Q: A phenylalanine sits among lysines on a helix of our target, a DUF3223 domain-containing protein from Comamonadaceae. A 91-residue minibinder is modelled against it.

The target: MAKSVTLTKSGRHWNTQTEARAHFSEMLGRYRKGQAVPIGKDHDDLLALLEIYDVSGSKRGCGVASFFLDEDREHEGNTNCFYVRRTDGSSEDFSVHKAAIFVSKLQSKK

The starting binder: GYSYEDYYYYYDFEEFYEQISQLIEQAYPKAKSPRKKKKLAELKKKLEKLYEKAKEVKKAKSKEEALKMAEEVMDDFFLILEDILDIIQED

The two are predicted to dock like this:
């Protein structure tokens, strides 16, 4: 499964899905529980990934205000994931690993 | 190593089901022809059957079987998604 991943809006390209997932795994490790992702490269990458992954728009809802890292409710313990903060203050989890896999498969189909 | 939790981490079938289901729900009232409404209803039925199949992945007897089933389910999710997007683009 050596599928490439391209995030045109943030200017990212990885030749394999594994490399894309490694990128986001390293990003997860740069933040602590409760920490907001500042405007910059990480924010741009998360937004670009989300805009492809969120085909219905339901994760973005009324609009994206920011991203933050917090505890993953699906995997109790020391597992963290990113969350999207919407413009109305609500939030929803955003698994970058699942999103990278989804985007890779979507982009391999024409 | 692979585990049953690993493939759920990679393939969130509930999330994909919700995304595709919401897309159908958004498209159905906007479809201008009975043909398009009928196709969307058929795709909803396919989606429901596929999601039931997706739930069986955790019952696989080996990690190789679970991964194979999960890949097939994901491929079918993408086929349904493509069909929905084609209908939306016709409008």
């Amino acid at each position: 499964m050596a599928k490439s991943v391209t995030l045109t809006k943030s200017g990212r390209h990885w030749n394999t899905q594994t490399e894309a997932r490694a990128h986001f795994s390293e990003m997860l490790g740069r933040y602590r529980k409760g920490q907001a992702v500042p405007i910059g490269k990480d924010h741009d990458d998360l937004l670009a990934l989300l805009e492809i992954y969120d085909v219905s728009g339901s994760k973005r809802g009324c609009g994206v205000a920011s991203f933050f890292l917090d505890e993953d409710r699906e995997h109790e313990g020391n597992t963290n994931c990113f969350y999207v903060r919407r413009t109305d203050g609500s939030s929803e989890d955003f698994s970058v690993h699942k999103a990278a896999i989804f985007v890779s498969k979507l982009q391999s189909k024409k | 190593g692979y585990s049953y939790e690993d493939y759920y981490y990679y393939y969130d079938f509930e999330e994909f089901y919700e995304q595709i289901s919401q897309l159908i729900e958004q498209a159905y009232p906007k479809a201008k022809s009975p043909r398009k409404k009928k196709k969307l209803a058929e795709l909803k039925k396919k989606l429901e059957k596929l999601y039931e199949k997706a739930k069986e992945v955790k019952k696989a007897k080996s990690k190789e079987e679970a991964l194979k089933m999960a890949e097939e389910v994901m491929d079918d999710f993408f086929l349904i998604l493509e069909d929905i997007l084609d209908i939306i683009q016709e409008d």

How do they meet?

A: The binder's first helix lies by target Arg21 and His97, its second by Tyr53 and the following loop, and its fourth by that phenylalanine, Phe102, and Lys105. All structures and outcomes here are predictions, and real binding may differ. Each round changes the best binder so far, the template.

Q: Do Tyr9→Asp and Tyr10→Ser, in the first helix, damage binding?

A: They don't; predicted binding is stable. Binder Tyr9 hydrogen-bonds to and rests against target His97, while Tyr10 hydrogen-bonds to target Arg21 and lies against it and Ile101. Asp9 makes no lasting contact and Ser10 only grazes His97, so these rings seem to contribute little. The template stays.

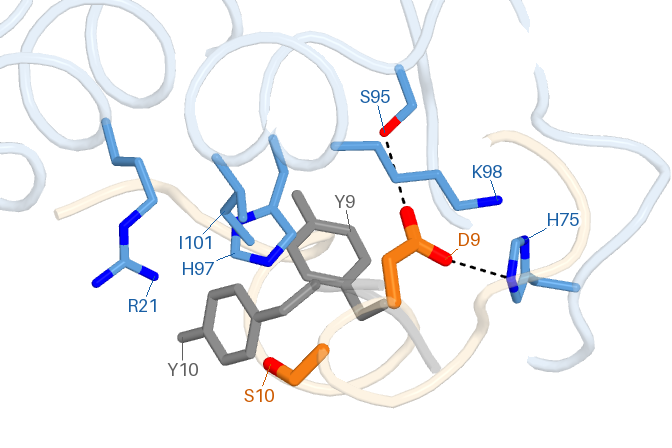
Tyr9→Asp and Tyr10→Ser near target Arg21, His97 and Ile101, with old side chains gray, new ones orange and target residues blue. The close-ups each come from a single predicted structure, whose polar contacts are dashed; some don't hold up in repeat predictions, and the text doesn't count them.

Q: Is Leu23→Trp, in the second helix, a downgrade?

A: Yes, a large predicted downgrade, and it is dropped. Binder Leu23 just brushes target Val55 and Ser56. With tryptophan, the model cannot place the binder reliably, perhaps because the bulky ring has no room beside this loop.

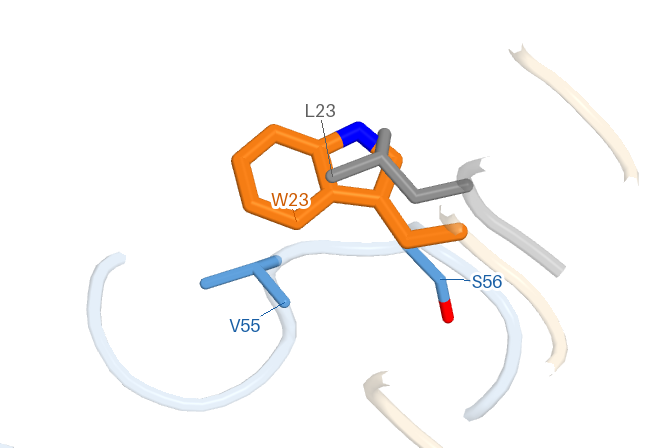
Leu23→Trp beside target Val55 and Ser56.

Q: Would Tyr10→Ala with Asp12→Gly improve, impair or maintain binding?

A: They likely maintain it, so the template stands. Ala10 gives up the tyrosine's hydrogen bond to target Arg21, and Gly12, in the loop after the first helix, loses the salt bridge to target Lys98. Binder Gln19 also loses its bond to the target's Val55 backbone. The model tolerates these losses together.

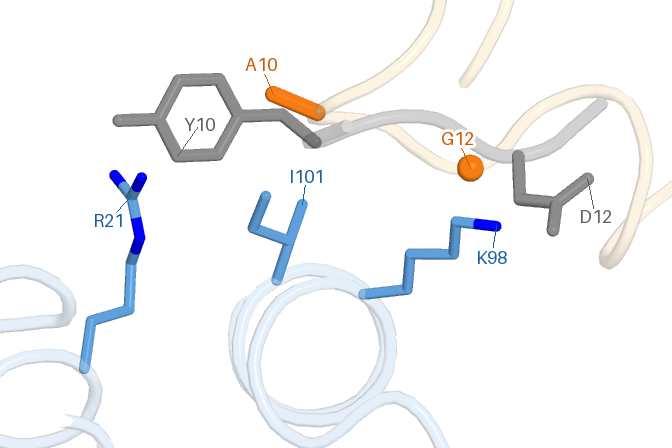
Tyr10→Ala and Asp12→Gly with target Arg21, Lys98 and Ile101.

Q: In which direction does Tyr9→Trp push binding?

A: Nowhere; the prediction stays put, as does the template. The larger ring loses tyrosine's hold on target His97 and finds no steady partner, again suggesting that this contact is dispensable.

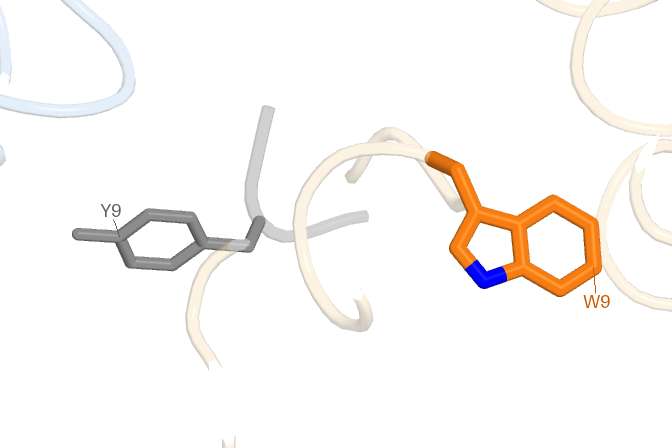
Tyr9→Trp, with the old binder laid onto the new pose and no target residue close enough to draw.

Q: Does Phe78→Ile, in the fourth helix, hurt binding?

A: It doesn't; predicted binding improves, and Ile78 enters the template. Both side chains nestle against target Phe102, Lys105 and Leu106, a greasy patch that includes the lysine's hydrocarbon stem. With isoleucine, binder Met74 also reaches Phe102. The smaller, branched side chain may let the helices fit more closely.

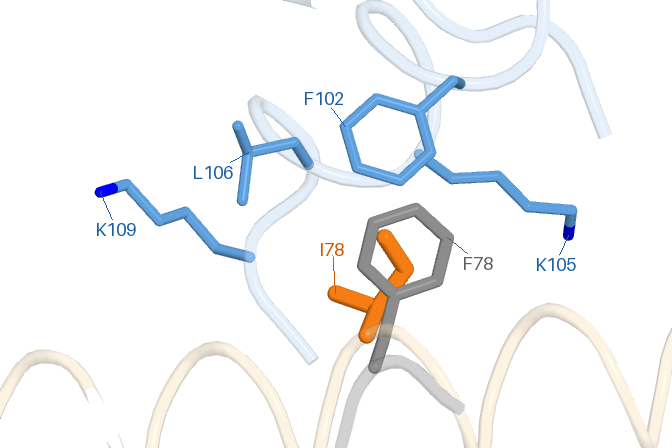
Phe78→Ile against target Phe102, Lys105, Leu106 and Lys109.

Q: Should Phe16→Tyr with Glu71→Asp count as a step down?

A: No, a predicted step up, and both are kept. In the second helix, Tyr16 preserves the ring's contacts with target Tyr53 and Phe102, now leans on Lys98 too, and hydrogen-bonds to that lysine's backbone. In the fourth, the shorter Asp71 retains the salt bridge to target Lys105. Binder Asp12 ends up near the like-charged target Glu74. The new hydroxyl is a plausible source of the gain, but neither change is tested alone.

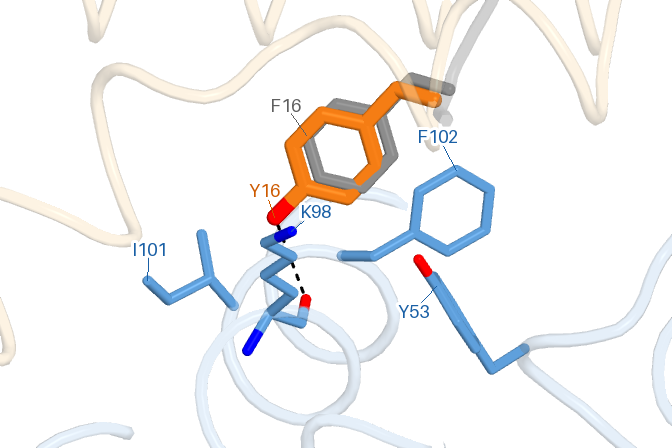
Phe16→Tyr among target Tyr53, Lys98, Ile101 and Phe102.

Q: What is the estimate for Glu5→Leu with Ile78→Pro?

A: They likely impair binding, and neither is kept. Position 5, in the first helix, has no steady target contact either way. Pro78 holds target Lys105 and Leu106 but loses Phe102 and Lys109, although binder Leu79 picks up the latter. Proline also tends to disrupt helices, making it the likelier cause, though the pairing leaves that open.

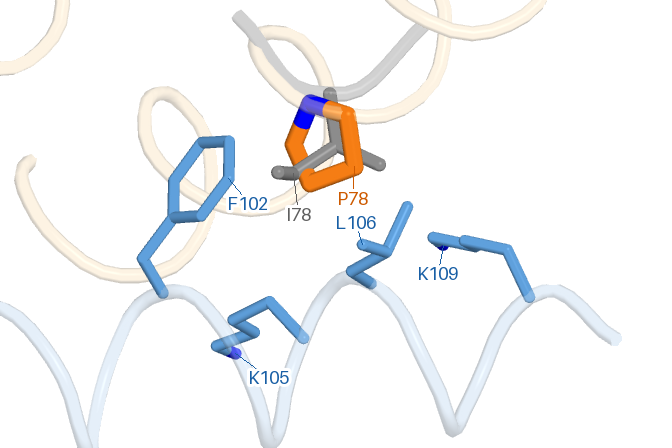
Ile78→Pro facing target Phe102, Lys105, Leu106 and Lys109.

Q: Which way does Pro34→Gln move binding?

A: Neither way, in the prediction. This position in the binder's third helix makes no lasting target contact with either residue. The template keeps proline.

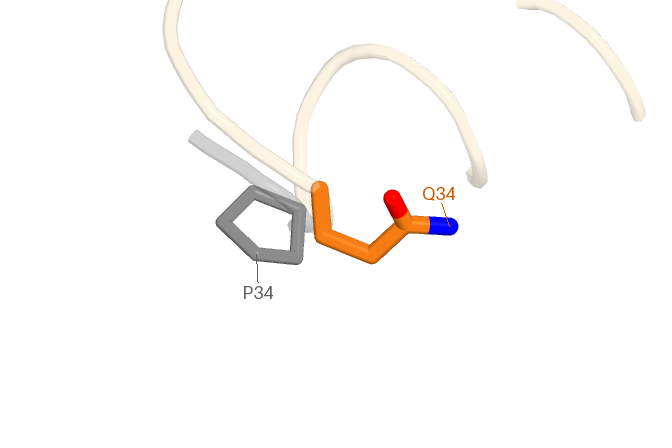
Pro34→Gln, with no target residue near enough to draw.

Q: Do Glu5→Ile and Asp6→Ala harm binding?

A: They do; predicted binding suffers, and both are discarded. Position 5 still has no steady partner, while Ala6 cannot form the salt bridge from binder Asp6 to target Arg21. That loss could explain it, but both setbacks involving Glu5 also replace its charge with a greasy side chain, which may matter too.

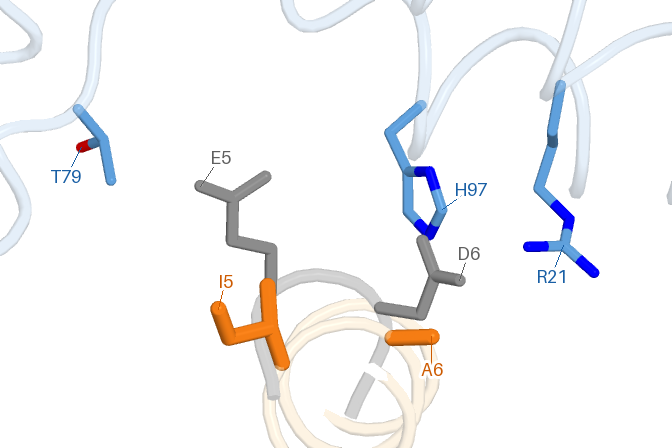
Glu5→Ile and Asp6→Ala with target Arg21, Thr79 and His97.

Q: Is Leu23→Ile with Asp71→Asn a downgrade from the template?

A: Yes, a predicted downgrade, so the template holds. Ile23 sits more firmly against target Val55 and Ser56, and binder Gln22 settles against Ser56, but binder Gln19 loses its bond to the Val55 backbone. Neutral Asn71 turns the salt bridge with target Lys105 into an ordinary hydrogen bond. Either the lost charge or the rearranged loop contacts could be responsible.

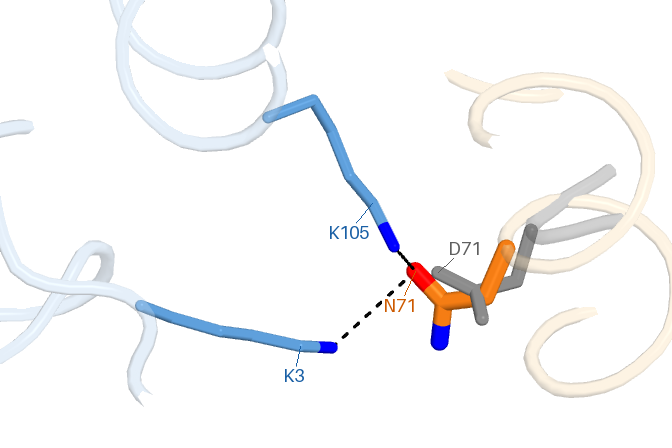
Asp71→Asn with target Lys3 and Lys105.

Q: Does Glu15→Met, in the second helix, improve, impair or maintain binding?

A: It likely impairs it severely, and is dropped. Binder Glu15 hydrogen-bonds to target Tyr53 and forms salt bridges with Lys59 and Lys98, despite the nearby acid Asp93. Uncharged methionine only skims Tyr53. The binder shifts, and its Tyr16 loses hold of Tyr53 and Lys98. The carboxylate appears to anchor this whole region.

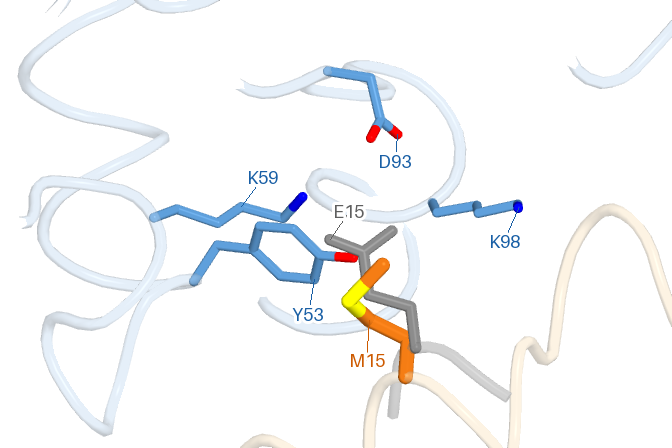
Glu15→Met among target Tyr53, Lys59, Asp93 and Lys98.

Q: Where does Leu81→Ile, in the fourth helix, take binding?

A: Downward, by prediction, so leucine stays. Binder Leu81 spans target Val55 and Phe102, whereas isoleucine touches only Phe102. Binder Gln26 gains contact with target Ser56, but Gln19 loses its bond to the Val55 backbone. Leucine branches farther from the main chain, which probably provides the reach.

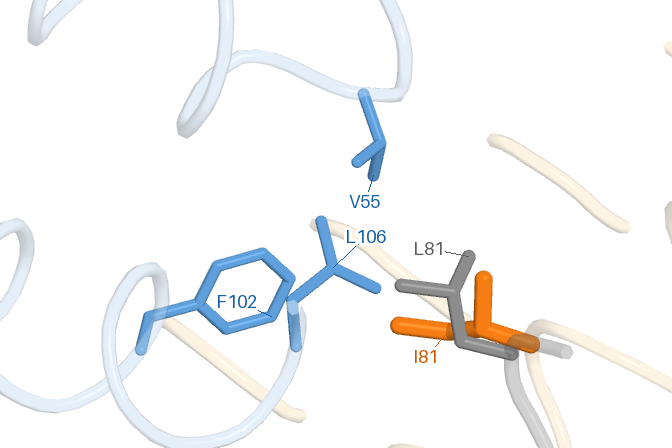
Leu81→Ile near target Val55, Phe102 and Leu106.

Q: Does Ile78→Tyr damage binding?

A: It does; predicted binding suffers badly, and Ile78 remains. Tyrosine keeps target Leu106 and Lys109 but loses Phe102 and Lys105. The binder moves, gaining contacts with target Ile101 and Ser56 while its Gln22 loses a hydrogen bond to Ser56. Since phenylalanine does reach Phe102 from here, the hydroxyl's extra length and polarity may be the trouble.

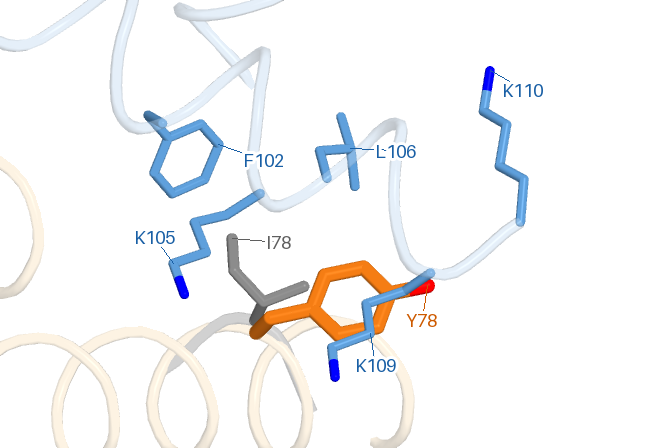
Ile78→Tyr beside target Phe102, Lys105, Leu106 and Lys109.

Q: Should Ile78→Val be considered a step down?

A: Yes, a predicted step down, and it is not kept. Valine still meets target Lys105, Leu106 and Lys109 but, a carbon smaller, misses Phe102. Proline and tyrosine lose that same contact, suggesting that it matters.

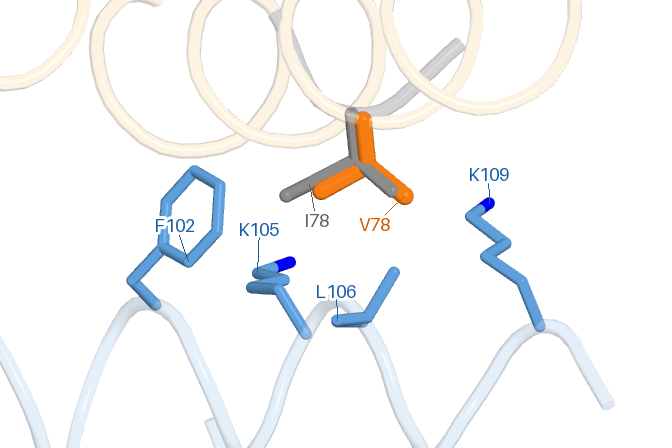
Ile78→Val facing target Phe102, Lys105, Leu106 and Lys109.

Q: What is expected of Gln19→Glu, in the second helix?

A: It likely impairs binding, so glutamine stays. Binder Gln19 hydrogen-bonds to target Asp54 and Ser56 and to the backbone of Val55 and Ser56. Glutamate keeps Ser56 and adds Ser58, which binder Gln22 loses. But it lacks the amide's hydrogen donor, gives up Asp54 and Val55, and puts a negative charge beside Asp54, probably causing repulsion.

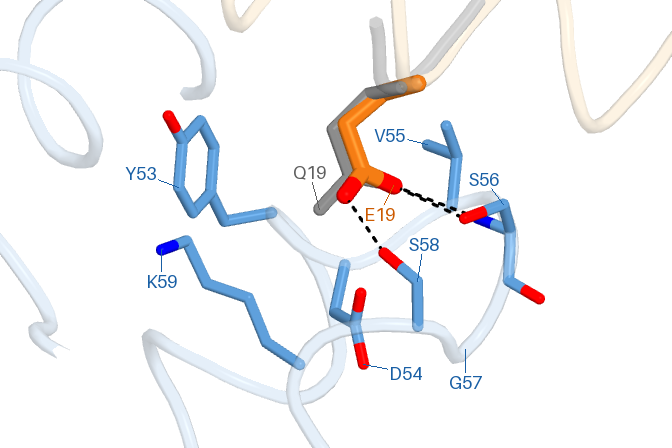
Gln19→Glu along the target loop from Asp54 to Lys59.

Q: In which direction does Gln22→Asn, also in the second helix, push binding?

A: Upward, in the prediction, and Asn22 joins the template. Binder Gln22 hydrogen-bonds to target Ser56 and Ser58. The shorter asparagine keeps only Ser58, while binder Gln26 comes to rest against Ser56. That Gln26 contact also appears in weaker designs, so the contacts don't fully explain the gain.

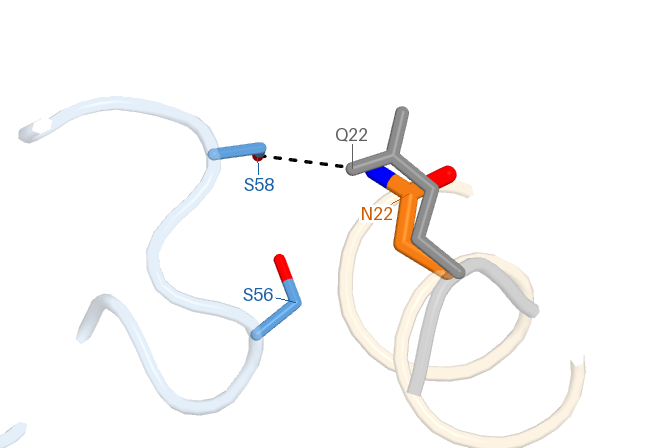
Gln22→Asn beside target Ser56 and Ser58.

Q: Which design is best overall?

A: The one carrying Phe16→Tyr, Gln22→Asn, Glu71→Asp and Phe78→Ile. It is predicted to bind far better than the start, with a confidently modelled interface.

Its sequence: GYSYEDYYYYYDFEEYYEQISNLIEQAYPKAKSPRKKKKLAELKKKLEKLYEKAKEVKKAKSKEEALKMADEVMDDFILILEDILDIIQED

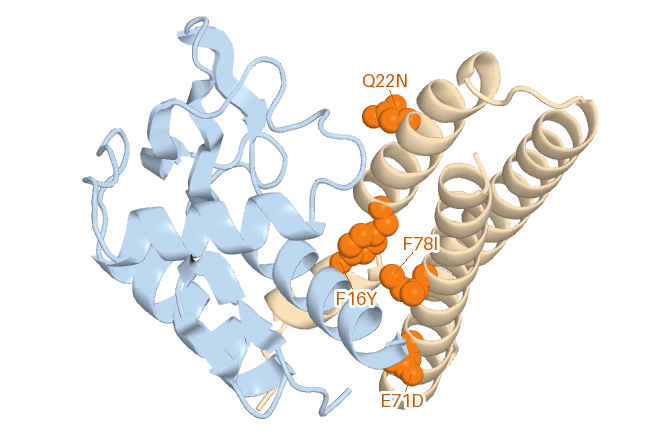
The whole final complex, with the target pale blue, the binder pale orange and side chains that differ from the start as orange spheres.

Q: What does this target want from a binder?

A: The predictions favor well-fitted hydrophobic side chains around target Phe102: isoleucine at binder position 78, and leucine at 81 reaching across to target Val55. Tyrosine suits position 16, where it can both cover Phe102 and bond to the target's Lys98 backbone.

Around that core, they favor acids facing the target's positive charges, most clearly binder Glu15 by Lys59 and Lys98. Binder Asp71 by target Lys105 and Asp6 by target Arg21 fit the pattern, though the evidence comes from paired changes. The target loop from Asp54 to Ser58 prefers neutral amides, with glutamine at binder position 19 and asparagine at 22.

Binder positions 9, 10, 12 and 34 tolerate the changes tried. The predictions argue against tryptophan at 23, losing the acid at 15, adding one at 19, isoleucine at 81, and side chains at 78 that miss the target's Phe102.